Client: The target is the CASTOR ACT domain-containing protein from Harpellales: MELWVIRVDRSVGFSVGSELSPLLEKLDFYNFTLTSNEQSLVIGSKRKSDLESVETAISSALSNLKTGSQGIAKDELFKVERGWNGLVVNGQLDFGLVGILAHISGILAAQKISIFAISTYDTDYILLKEDNMEKAIEKLIEAKISVE
The starting design is a 93-residue minibinder: MSKEERFLKRLKQILKSAFSIPADKLSKKEKERLKKRLREEAFEALKELKDDLPFGFEAMKEFMDAVDEYLGEDEEEDENGRKGRFIRLNPNN

Folding the sequences together gives this model.
């Protein structure tokens, strides 16, 4: 599944997670993190056009904002990192389990593969650039991690 | 006419123009170009709505669903739906 990682500036004055929910609900995966400093949106779909529609929707919402005299330029208000793909730890993880994410990320770090990790109540999702996926899988299998 | 009613009328006009084109006479590439053009027109119209984002984005979802129903979805979906999935890892105990 192709995934995009999106940052939206907090100064835009709306929550992309709530405002874009009709479009986000069409996706195969999304994760939204809101802090005082940023809005982080991860989107995944088997249809690249659904990812493009989310990006265009953010751009459309931003086109109606005033950039103040000291405001951020439009292209600085959100950024998109494309070309991600993803792994998930199969099954439900117990909160008492330790080191599974550290073990997997350590294997990938030894190969100089950068990751974007998302931990949920049930499991860990590990994103990496598509070009690194074949090598990542090879090294995980060598470390006796089964891949389905 | 309210801005919301004008926006919906514009989306319906875009769909009506699309439905006049026989989808079965379009190649795969022609369908993709048409879908892209229709979405671009709809997002341009959305800019004129300005400040009712939940209404606008709900209408955009319905528009895109109607376009996909008429012209077909993208071909990236596999027979078992596996393309919309993460690759699963089974760590050893």
């Amino acid at each position: 599944m192709e995934l995009w990682v999106i940052r939206v500036d907090r100064s835009v004055g709306f929550s992309v997670g709530s405002e874009l929910s009709p479009l986000l609900e069409k996706l195969d995966f999304y994760n939204f993190t809101l802090t005082s400093n940023e809005q982080s949106l991860v989107i995944g779909s088997k249809r690249k056009s659904d990812l493009e529609s989310v990006e265009t929707a953010i751009s459309s919402a931003l086109s109606n904002l005033k950039t103040g005299s000291q405001g951020i330029a439009k292209d600085e208000l959100f950024k998109v990192e494309r070309g991600w793909n993803g792994l998930v730890v199969n099954g439900q993880l117990d909160f008492g389990l330790v080191g599974i994410l550290a073990h997997i990320s350590g294997i990938l770090a030894a190969q100089k593969i950068s990751i974007f990790a998302i931990s949920t109540y049930d499991t860990d999702y590990i994103l990496l650039k598509e070009d690194n996926m074949e090598k990542a899988i090879e090294k995980l299998i060598e470390a006796k991690i089964s891949v389905e | 006419m309210s801005k919301e009613e004008r926006f919906l009328k514009r989306l319906k006009q875009i769909l009506k123009s699309a439905f006049s084109i026989p989808a079965d006479k379009l190649s795969k590439k022609e369908k993709e170009r048409l879908k892209k053009r229709l979405r671009e027109e709809a997002f341009e119209a959305l800019k004129e709505l300005k400040d009712d984002l939940p209404f606008g984005f709900e209408a955009m979802k319905e528009f895109m669903d109607a376009v996909d129903e008429y012209l077909g979805e993208d071909e990236e979906e596999d027979e078992n739906g596996r393309k919309g999935r993460f690759i699963r890892l089974n760590p050893n105990n």
How does it sit on the target?

Consultant: In the model, two helices and a tail strand do the work. Binder Phe43 packs on target Ser53, Thr56 and Ala57, while Leu53, Pro54 and Phe57 cover the stretch around target Glu19 to Pro22. Asp65 forms a salt bridge with target Lys26, and Glu73 forms one with target Arg47. The strand from Phe86 to Leu89 bonds backbone to backbone with the target's edge, its Phe86 and Leu89 side chains resting on greasy residues. Structures and binding changes alike are computed, the latter from a prediction model's view of each interface; nothing here is measured.

Client: Characterise the effect of glutamate 77 to tryptophan on binding to the target.

Consultant: Predicted binding improves. Glu77 sits in a loop and only grazes target Lys46 and Arg47. Trp77 packs on target Glu2, Lys46, Arg47 and Lys48, and its backbone bonds with that of Lys46. The likely reason is size: a broad aromatic side chain covers far more of this surface. As the only substitution, it earns the credit, and the baseline now carries Trp77.

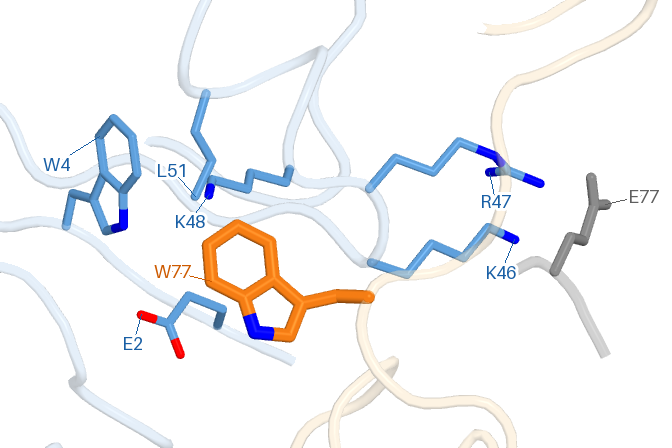
Glutamate 77 to tryptophan, the old binder laid onto the new pose, near target Glu2, Lys46, Arg47 and Lys48; old side chain gray, new one orange, target residues blue. The close-ups each come from a single predicted structure, whose polar contacts are dashed; the text follows the consensus of the predictions, so the two can differ.

Client: Consider a mutant with methionine 64 to glutamate, glutamate 75 to tryptophan and phenylalanine 86 to serine. Does it raise, lower or preserve binding?

Consultant: It is predicted to lower it, by a wide margin. The model cannot place this mutant with confidence, so only the baseline contacts can be read. There, Met64 packs on target Leu23 and Ser53, Glu75 just brushes Arg47, and Phe86 rests among target Met1, Leu3, Phe29, Leu87, Val88 and Tyr125. Small, polar serine probably suits that greasy site poorly, but the three changes cannot be separated. The baseline stands.

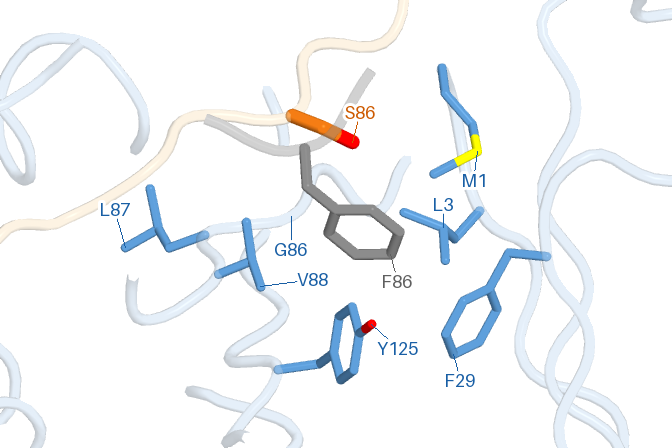
Phenylalanine 86 to serine, near target Met1, Leu3, Phe29 and Tyr125.

Client: Does combining glutamate 73 to leucine, glutamate 75 to aspartate and phenylalanine 86 to methionine leave binding unchanged?

Consultant: No, predicted binding goes down sharply. Again there is no trustworthy placement. The baseline's Glu73 has a salt bridge with target Arg47, which leucine cannot form, while aspartate 75 keeps its charge on a shorter chain. Methionine 86 is still greasy but lacks the aromatic ring that lies against target Phe29 and Tyr125, which may matter here. The blame stays shared, and the baseline is kept.

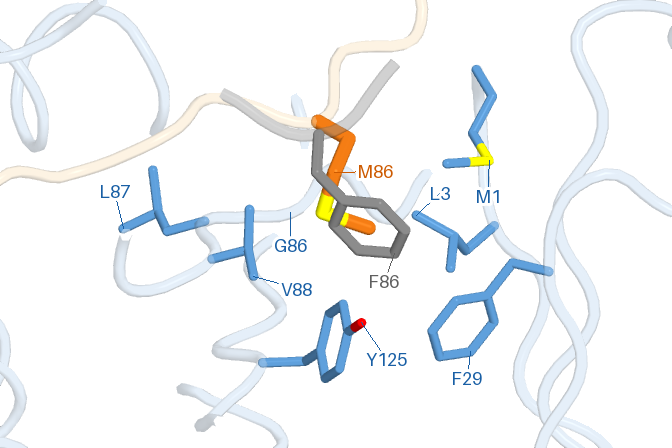
Phenylalanine 86 to methionine, near target Leu3, Phe29, Val88 and Tyr125.

Client: Does a mutant with glutamate 76 to tryptophan, isoleucine 87 to methionine, asparagine 90 to threonine and asparagine 92 to tyrosine improve binding, or is it a liability?

Consultant: It's a predicted liability, a plain one. Trp76 still packs on target Lys46 but loses the salt bridge with Arg47. Met87 keeps its backbone bonds, yet swaps target Leu87 and Met133 for Val147. Thr90 loses the hydrogen bond to target Glu148, perhaps because it lacks asparagine's amide. Tyr92 leaves Lys144 for Ile100. No single substitution can be blamed, and the baseline is unchanged.

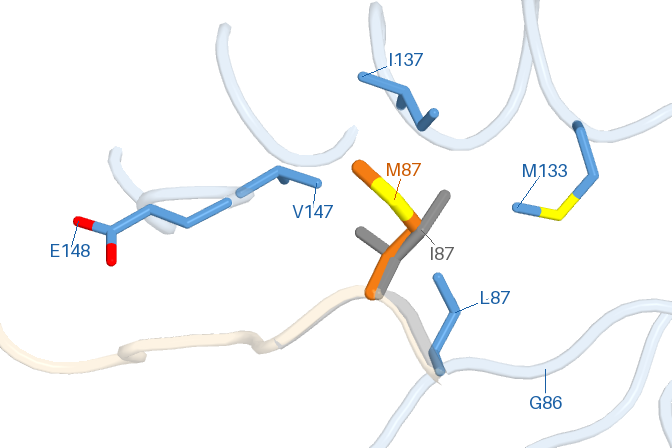
Isoleucine 87 to methionine, near target Leu87, Met133, Ile137 and Val147.

Client: Characterise the effect of lysine 50 to proline, proline 54 to arginine, arginine 85 to phenylalanine and leucine 89 to isoleucine, made together.

Consultant: Binding is predicted to improve. Pro50 gives up a backbone hydrogen bond to target Asn64. Arg54, however, hydrogen-bonds to target Ser21, packs on Pro22 and has a backbone bond to Glu19. Phe85 trades a backbone bond with Met1 for packing on target Met1, Leu3, Asp28, Phe29, Gly44 and Ser45, a largely greasy patch that probably favors an aromatic ring. Ile89 keeps leucine's contacts and adds target Val89. The credit is shared, and all four join the baseline.

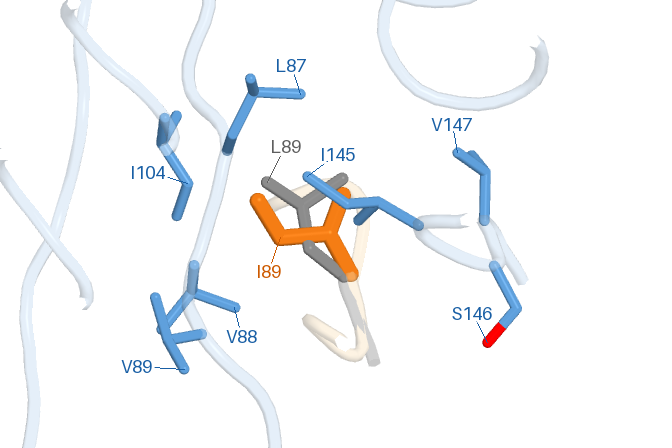
Leucine 89 to isoleucine, near target Leu87, Val89, Ile104 and Ile145.

Client: Consider phenylalanine 43 to aspartate, aspartate 65 to glutamine, tryptophan 77 to threonine and asparagine 92 to isoleucine. Does this mutant raise, lower or preserve binding?

Consultant: It is predicted to lower it greatly, with no reliable pose to inspect. At stake are Phe43's packing on target Ser53, Thr56 and Ala57, Asp65's salt bridge with Lys26, and Trp77's wide contact from Met1 to Lys48. Asn92 has no steady contact to lose. A charged aspartate is probably a poor substitute for Phe43's greasy ring, though the four effects are tangled. The baseline remains.

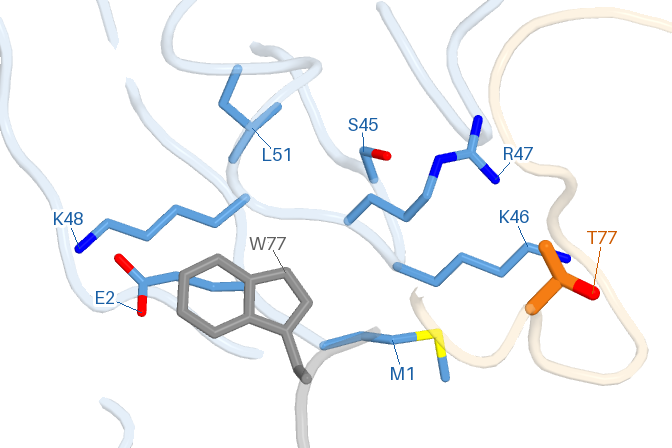
Tryptophan 77 to threonine, the variant laid onto the earlier design's pose, near target Glu2, Lys46, Arg47 and Lys48.

Client: Does a mutant with phenylalanine 57 to methionine, glutamate 73 to lysine and isoleucine 87 to valine leave binding unchanged?

Consultant: No, predicted binding goes up. Met57 gains target Pro22 and Leu23 while losing Ala61. Val87 keeps its backbone bonds and Met133, exchanging Leu87 for Ile137. Lys73 looks awkward: it packs on target Arg47 but brings like charge close to it. Methionine's flexible chain may fit the helix surface better, but the contacts don't settle which change helps. All three enter the baseline.

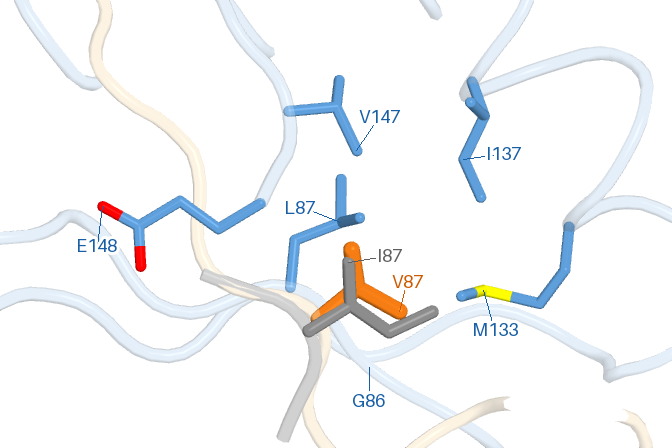
Isoleucine 87 to valine, near target Leu87, Met133 and Ile137.

Client: Does the combination of arginine 54 to proline, tryptophan 77 to glutamate and valine 87 to isoleucine improve binding, or is it a liability?

Consultant: It's a severe liability, by prediction. Pro54 still packs on target Glu19 but loses the hydrogen bonds to Glu19 and Ser21. Ile87 returns to target Leu87 and gives up Ile137. Glu77 keeps only its backbone bond with Lys46, and its charge now lies near target Glu2. Glutamate probably cannot replace tryptophan's broad packing, although the mutant doesn't isolate that loss. The baseline holds.

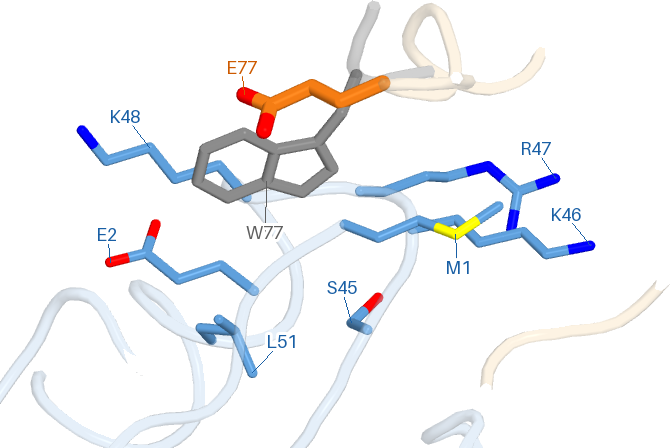
Tryptophan 77 to glutamate, near target Glu2, Ser45, Lys46 and Arg47.

Client: Characterise the effect of leucine 46 to phenylalanine, glutamate 48 to lysine and lysine 73 to serine.

Consultant: Predicted binding is essentially unaltered. Phe46 keeps its packing on target Ser60 and its backbone bond to Asn64, and adds Ala61. Residue 48 merely skims Asn64 either way. Ser73 removes the like charge near target Arg47 but also most of the contact. Small gains and losses may cancel. None of these substitutions is carried forward.

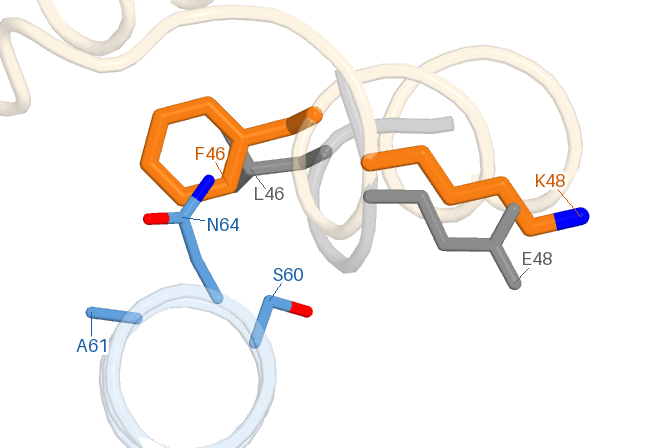
Leucine 46 to phenylalanine and glutamate 48 to lysine, near target Ser60, Ala61 and Asn64.

Client: Consider lysine 47 to glutamine, proline 50 to leucine, tryptophan 77 to methionine and valine 87 to serine. Is binding raised, lowered or preserved?

Consultant: Lowered, and by a lot, in the prediction. The mutant has no dependable placement. In the baseline, Lys47 packs on target Ser60 and Ser63, Lys47 and Pro50 each have a backbone bond to Asn64, and Trp77 spreads over Met1 to Lys48. Val87 packs on target Met133 and Ile137, where polar serine is probably a poor match. The cause can't be pinned to one position, and the baseline stays.

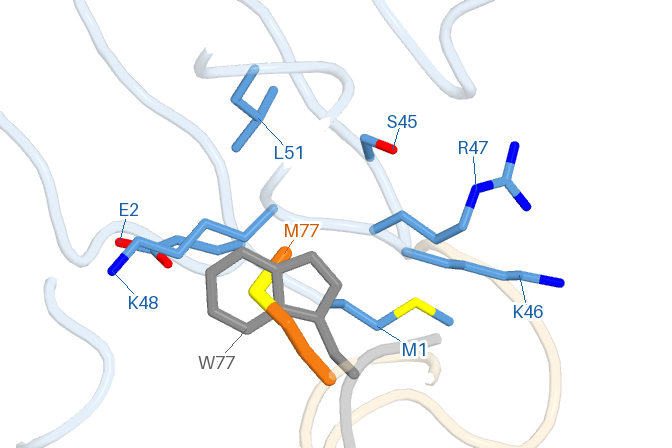
Tryptophan 77 to methionine, near target Met1, Glu2, Lys46 and Lys48.

Client: Does changing methionine 57 to phenylalanine, tryptophan 77 to glutamate and isoleucine 89 to leucine leave binding unchanged?

Consultant: No, it is predicted to fall steeply. Phe57 loses only target Pro22, and Leu89 loses only Val89; both residues were also present in the starting design. Glu77 forfeits all of tryptophan's side-chain contacts, keeping the backbone bond with Lys46. That makes the loss of the large aromatic the likeliest cause, without proving it. The baseline is untouched.

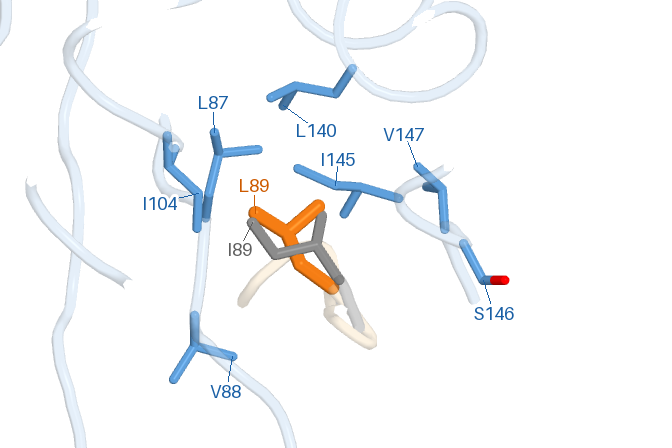
Isoleucine 89 to leucine, near target Leu87, Ile104, Leu140 and Ile145.

Client: Does a mutant with glutamate 48 to lysine, proline 50 to glutamate and leucine 53 to glutamine improve binding, or is it a liability?

Consultant: It's a liability, plainly so in the prediction. Lys48 has no steady contact. Glu50 only skims target Asn64, losing proline's backbone bond to it. Gln53 still packs on target Glu19 and Ala61 but leaves Phe14, perhaps because a polar side chain suits that ring less well than leucine. The shares are unknown, and the baseline persists.

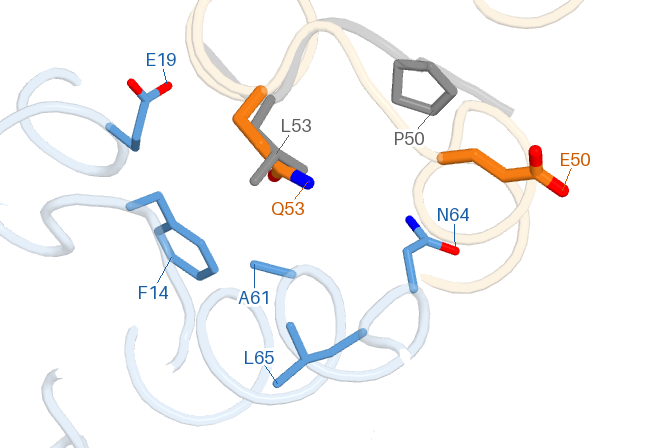
Leucine 53 to glutamine and proline 50 to glutamate, near target Phe14, Glu19, Ala61 and Asn64.

Client: Characterise the effect of leucine 46 to phenylalanine, lysine 73 to tryptophan and glycine 84 to asparagine.

Consultant: Predicted binding improves. Phe46 again adds target Ala61 to its contacts. Trp73 still packs on target Arg47 and gains a backbone hydrogen bond to it. Asn84 barely meets Met1 and Asn85. Replacing a positive side chain with a neutral aromatic beside Arg47 may be what helps, but the three arrive together. All three join the baseline.

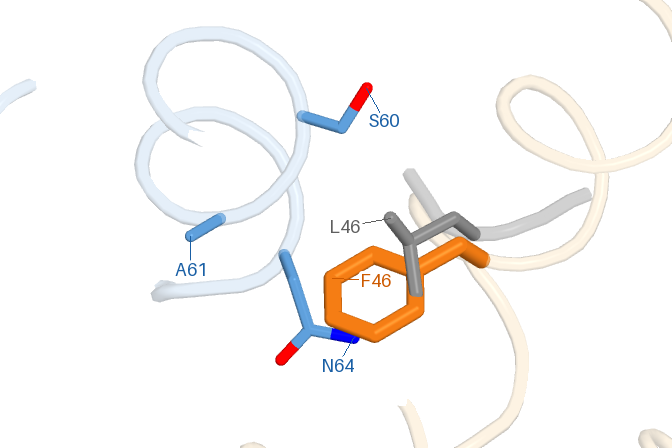
Leucine 46 to phenylalanine, near target Ser60, Ala61 and Asn64.

Client: Consider methionine 64 to serine, arginine 82 to lysine and phenylalanine 85 to arginine. Does the mutant raise, lower or preserve binding?

Consultant: It lowers predicted binding heavily. Ser64 hydrogen-bonds to target Lys26 but drops the packing on Leu23 and Ser53. Lys82 loses every steady contact, including arginine's hydrogen bond to target Asn85. Arg85 keeps just a backbone bond, now with Met1; its charge is probably ill suited to the greasy patch around Leu3 and Phe29. All three positions lose packing, so none stands out for certain. The baseline stays.

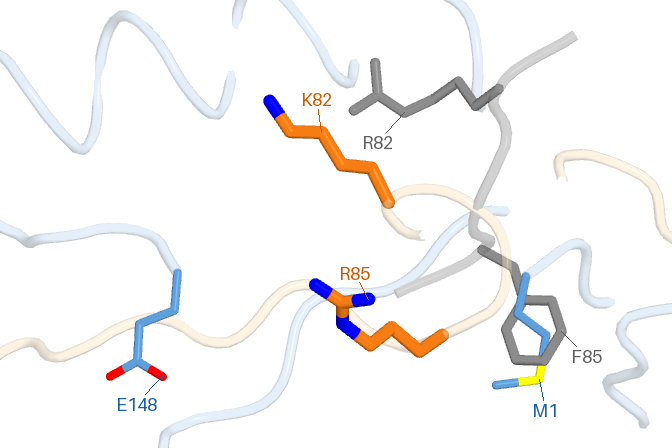
Phenylalanine 85 to arginine and arginine 82 to lysine, the old binder laid onto the new pose, near target Met1 and Glu148.

Client: Does combining phenylalanine 43 to histidine, arginine 82 to glutamine and isoleucine 89 to valine leave binding unchanged?

Consultant: No, predicted binding drops a long way. His43 hydrogen-bonds to target Ser53 and packs on Thr56 but loses Ala57. Gln82 keeps the backbone bond with Met1 and loses Met133. Val89 still touches target Leu87 and Val89, but not Ile104, Leu140 or Ile145, probably because its side chain is shorter. The damage can't be divided among them, and the baseline is retained.

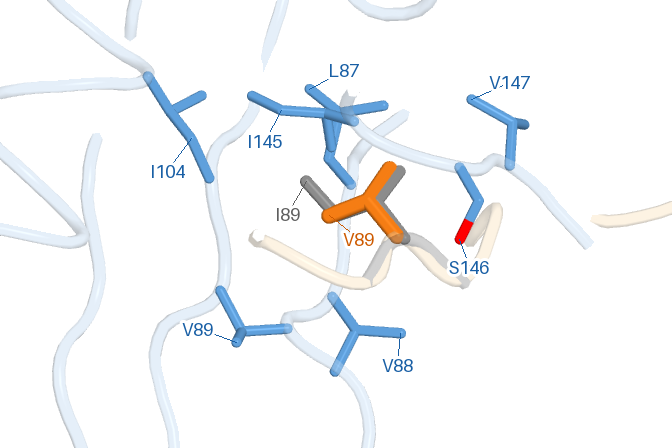
Isoleucine 89 to valine, near target Leu87, Val89, Ile104 and Ile145.

Client: Does a mutant with glutamate 58 to serine, glutamate 75 to methionine and asparagine 90 to aspartate improve binding, or is it a liability?

Consultant: It's a large predicted liability. Ser58 hardly reaches target Pro22. In the current baseline Glu75 has a salt bridge with target Arg47 and hydrogen bonds to Lys48 and Ser49; uncharged methionine cannot make that salt bridge and has no steady contact. Asp90 keeps its backbone bond with Ser146 but loses the hydrogen bonds to target Asn90 and Glu148. Which loss weighs most is unclear. The baseline stands.

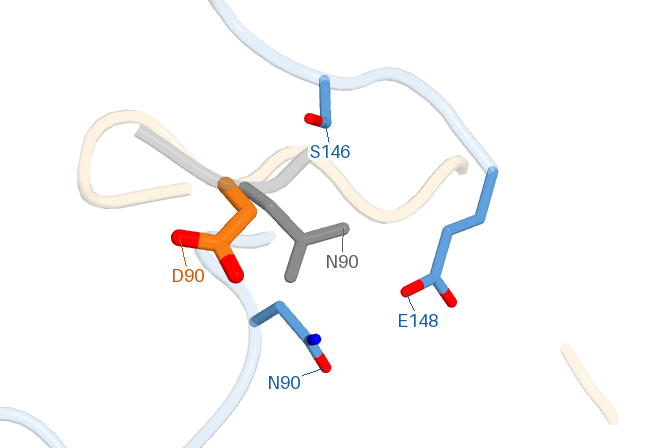
Asparagine 90 to aspartate, near target Asn90, Ser146 and Glu148.

Client: Characterise the effect of glutamate 75 to serine, asparagine 84 to glutamine, arginine 88 to leucine and isoleucine 89 to glutamate.

Consultant: Predicted binding suffers badly, and no confident arrangement emerges. The baseline's Glu75 holds target Arg47, Asn84 contributes little, and Arg88 packs on Val88 and Glu148 and hydrogen-bonds to Asn90. Ile89 lies among target Leu87, Ile104, Leu140 and Ile145, a greasy setting that probably tolerates a charged glutamate poorly. The four effects remain mixed, and the baseline is kept.

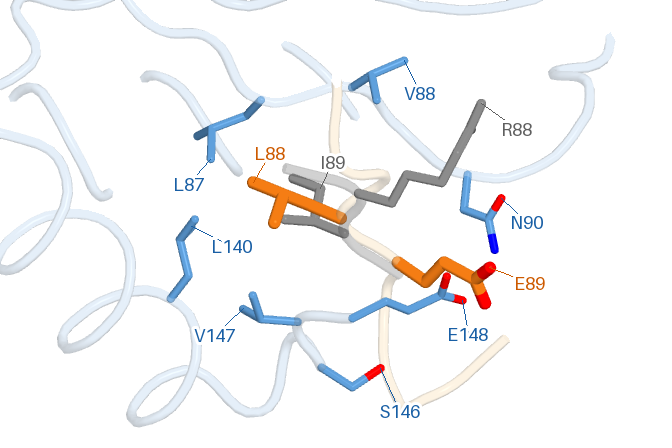
Arginine 88 to leucine and isoleucine 89 to glutamate, the variant laid onto the earlier design's pose, near target Leu87, Asn90, Leu140 and Glu148.

Client: Which design is the overall best?

Consultant: The baseline with Phe46, Trp73 and Asn84 added, predicted to bind far better than the start: MSKEERFLKRLKQILKSAFSIPADKLSKKEKERLKKRLREEAFEAFKELPDDLRFGMEAMKEFMDAVDEYLGWDEEWDENGRKNFFVRINPNN

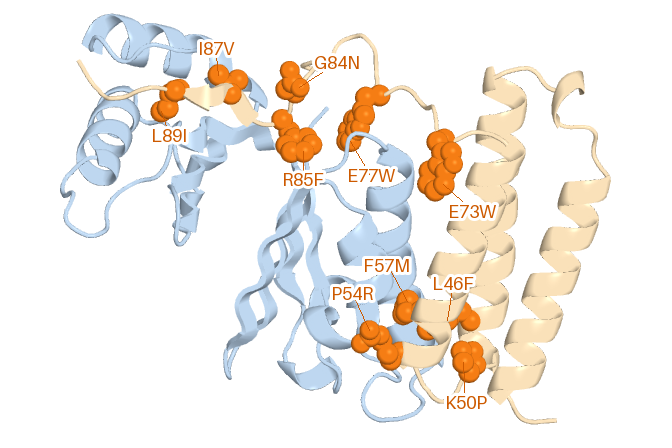
The whole final complex, with the target pale blue, the binder pale orange, and side chains that differ from the start as orange spheres.

Client: What does this target want from a binder?

Consultant: The predictions favor a large aromatic at 77, over target Glu2, Lys46 and Lys48. That is the one lesson tested alone, and every mutant that removes Trp77 falls far behind. Other lessons come from combined changes and are more tentative.

Along the tail, the strand's backbone pairing needs greasy side chains to go with it: phenylalanine at 85 and 86, valine at 87, and isoleucine at 89, where leucine also serves in the earlier designs. Asparagine at 90 suits target Asn90 and Glu148. On the helices, Phe43, Leu53, Met57 and Met64 supply packing, and Arg54 adds hydrogen bonds near target Glu19 and Ser21. Acids at 65 and 75 answer target Lys26 and Arg47, while Trp73 packs beside that arginine.

What to avoid is polar or charged side chains at the greasy positions, shortened ones at 89, and loss of the acid at 75. Each appears only in mutants predicted to be worse, though always alongside other changes. Whether any of these designs truly binds remains unknown.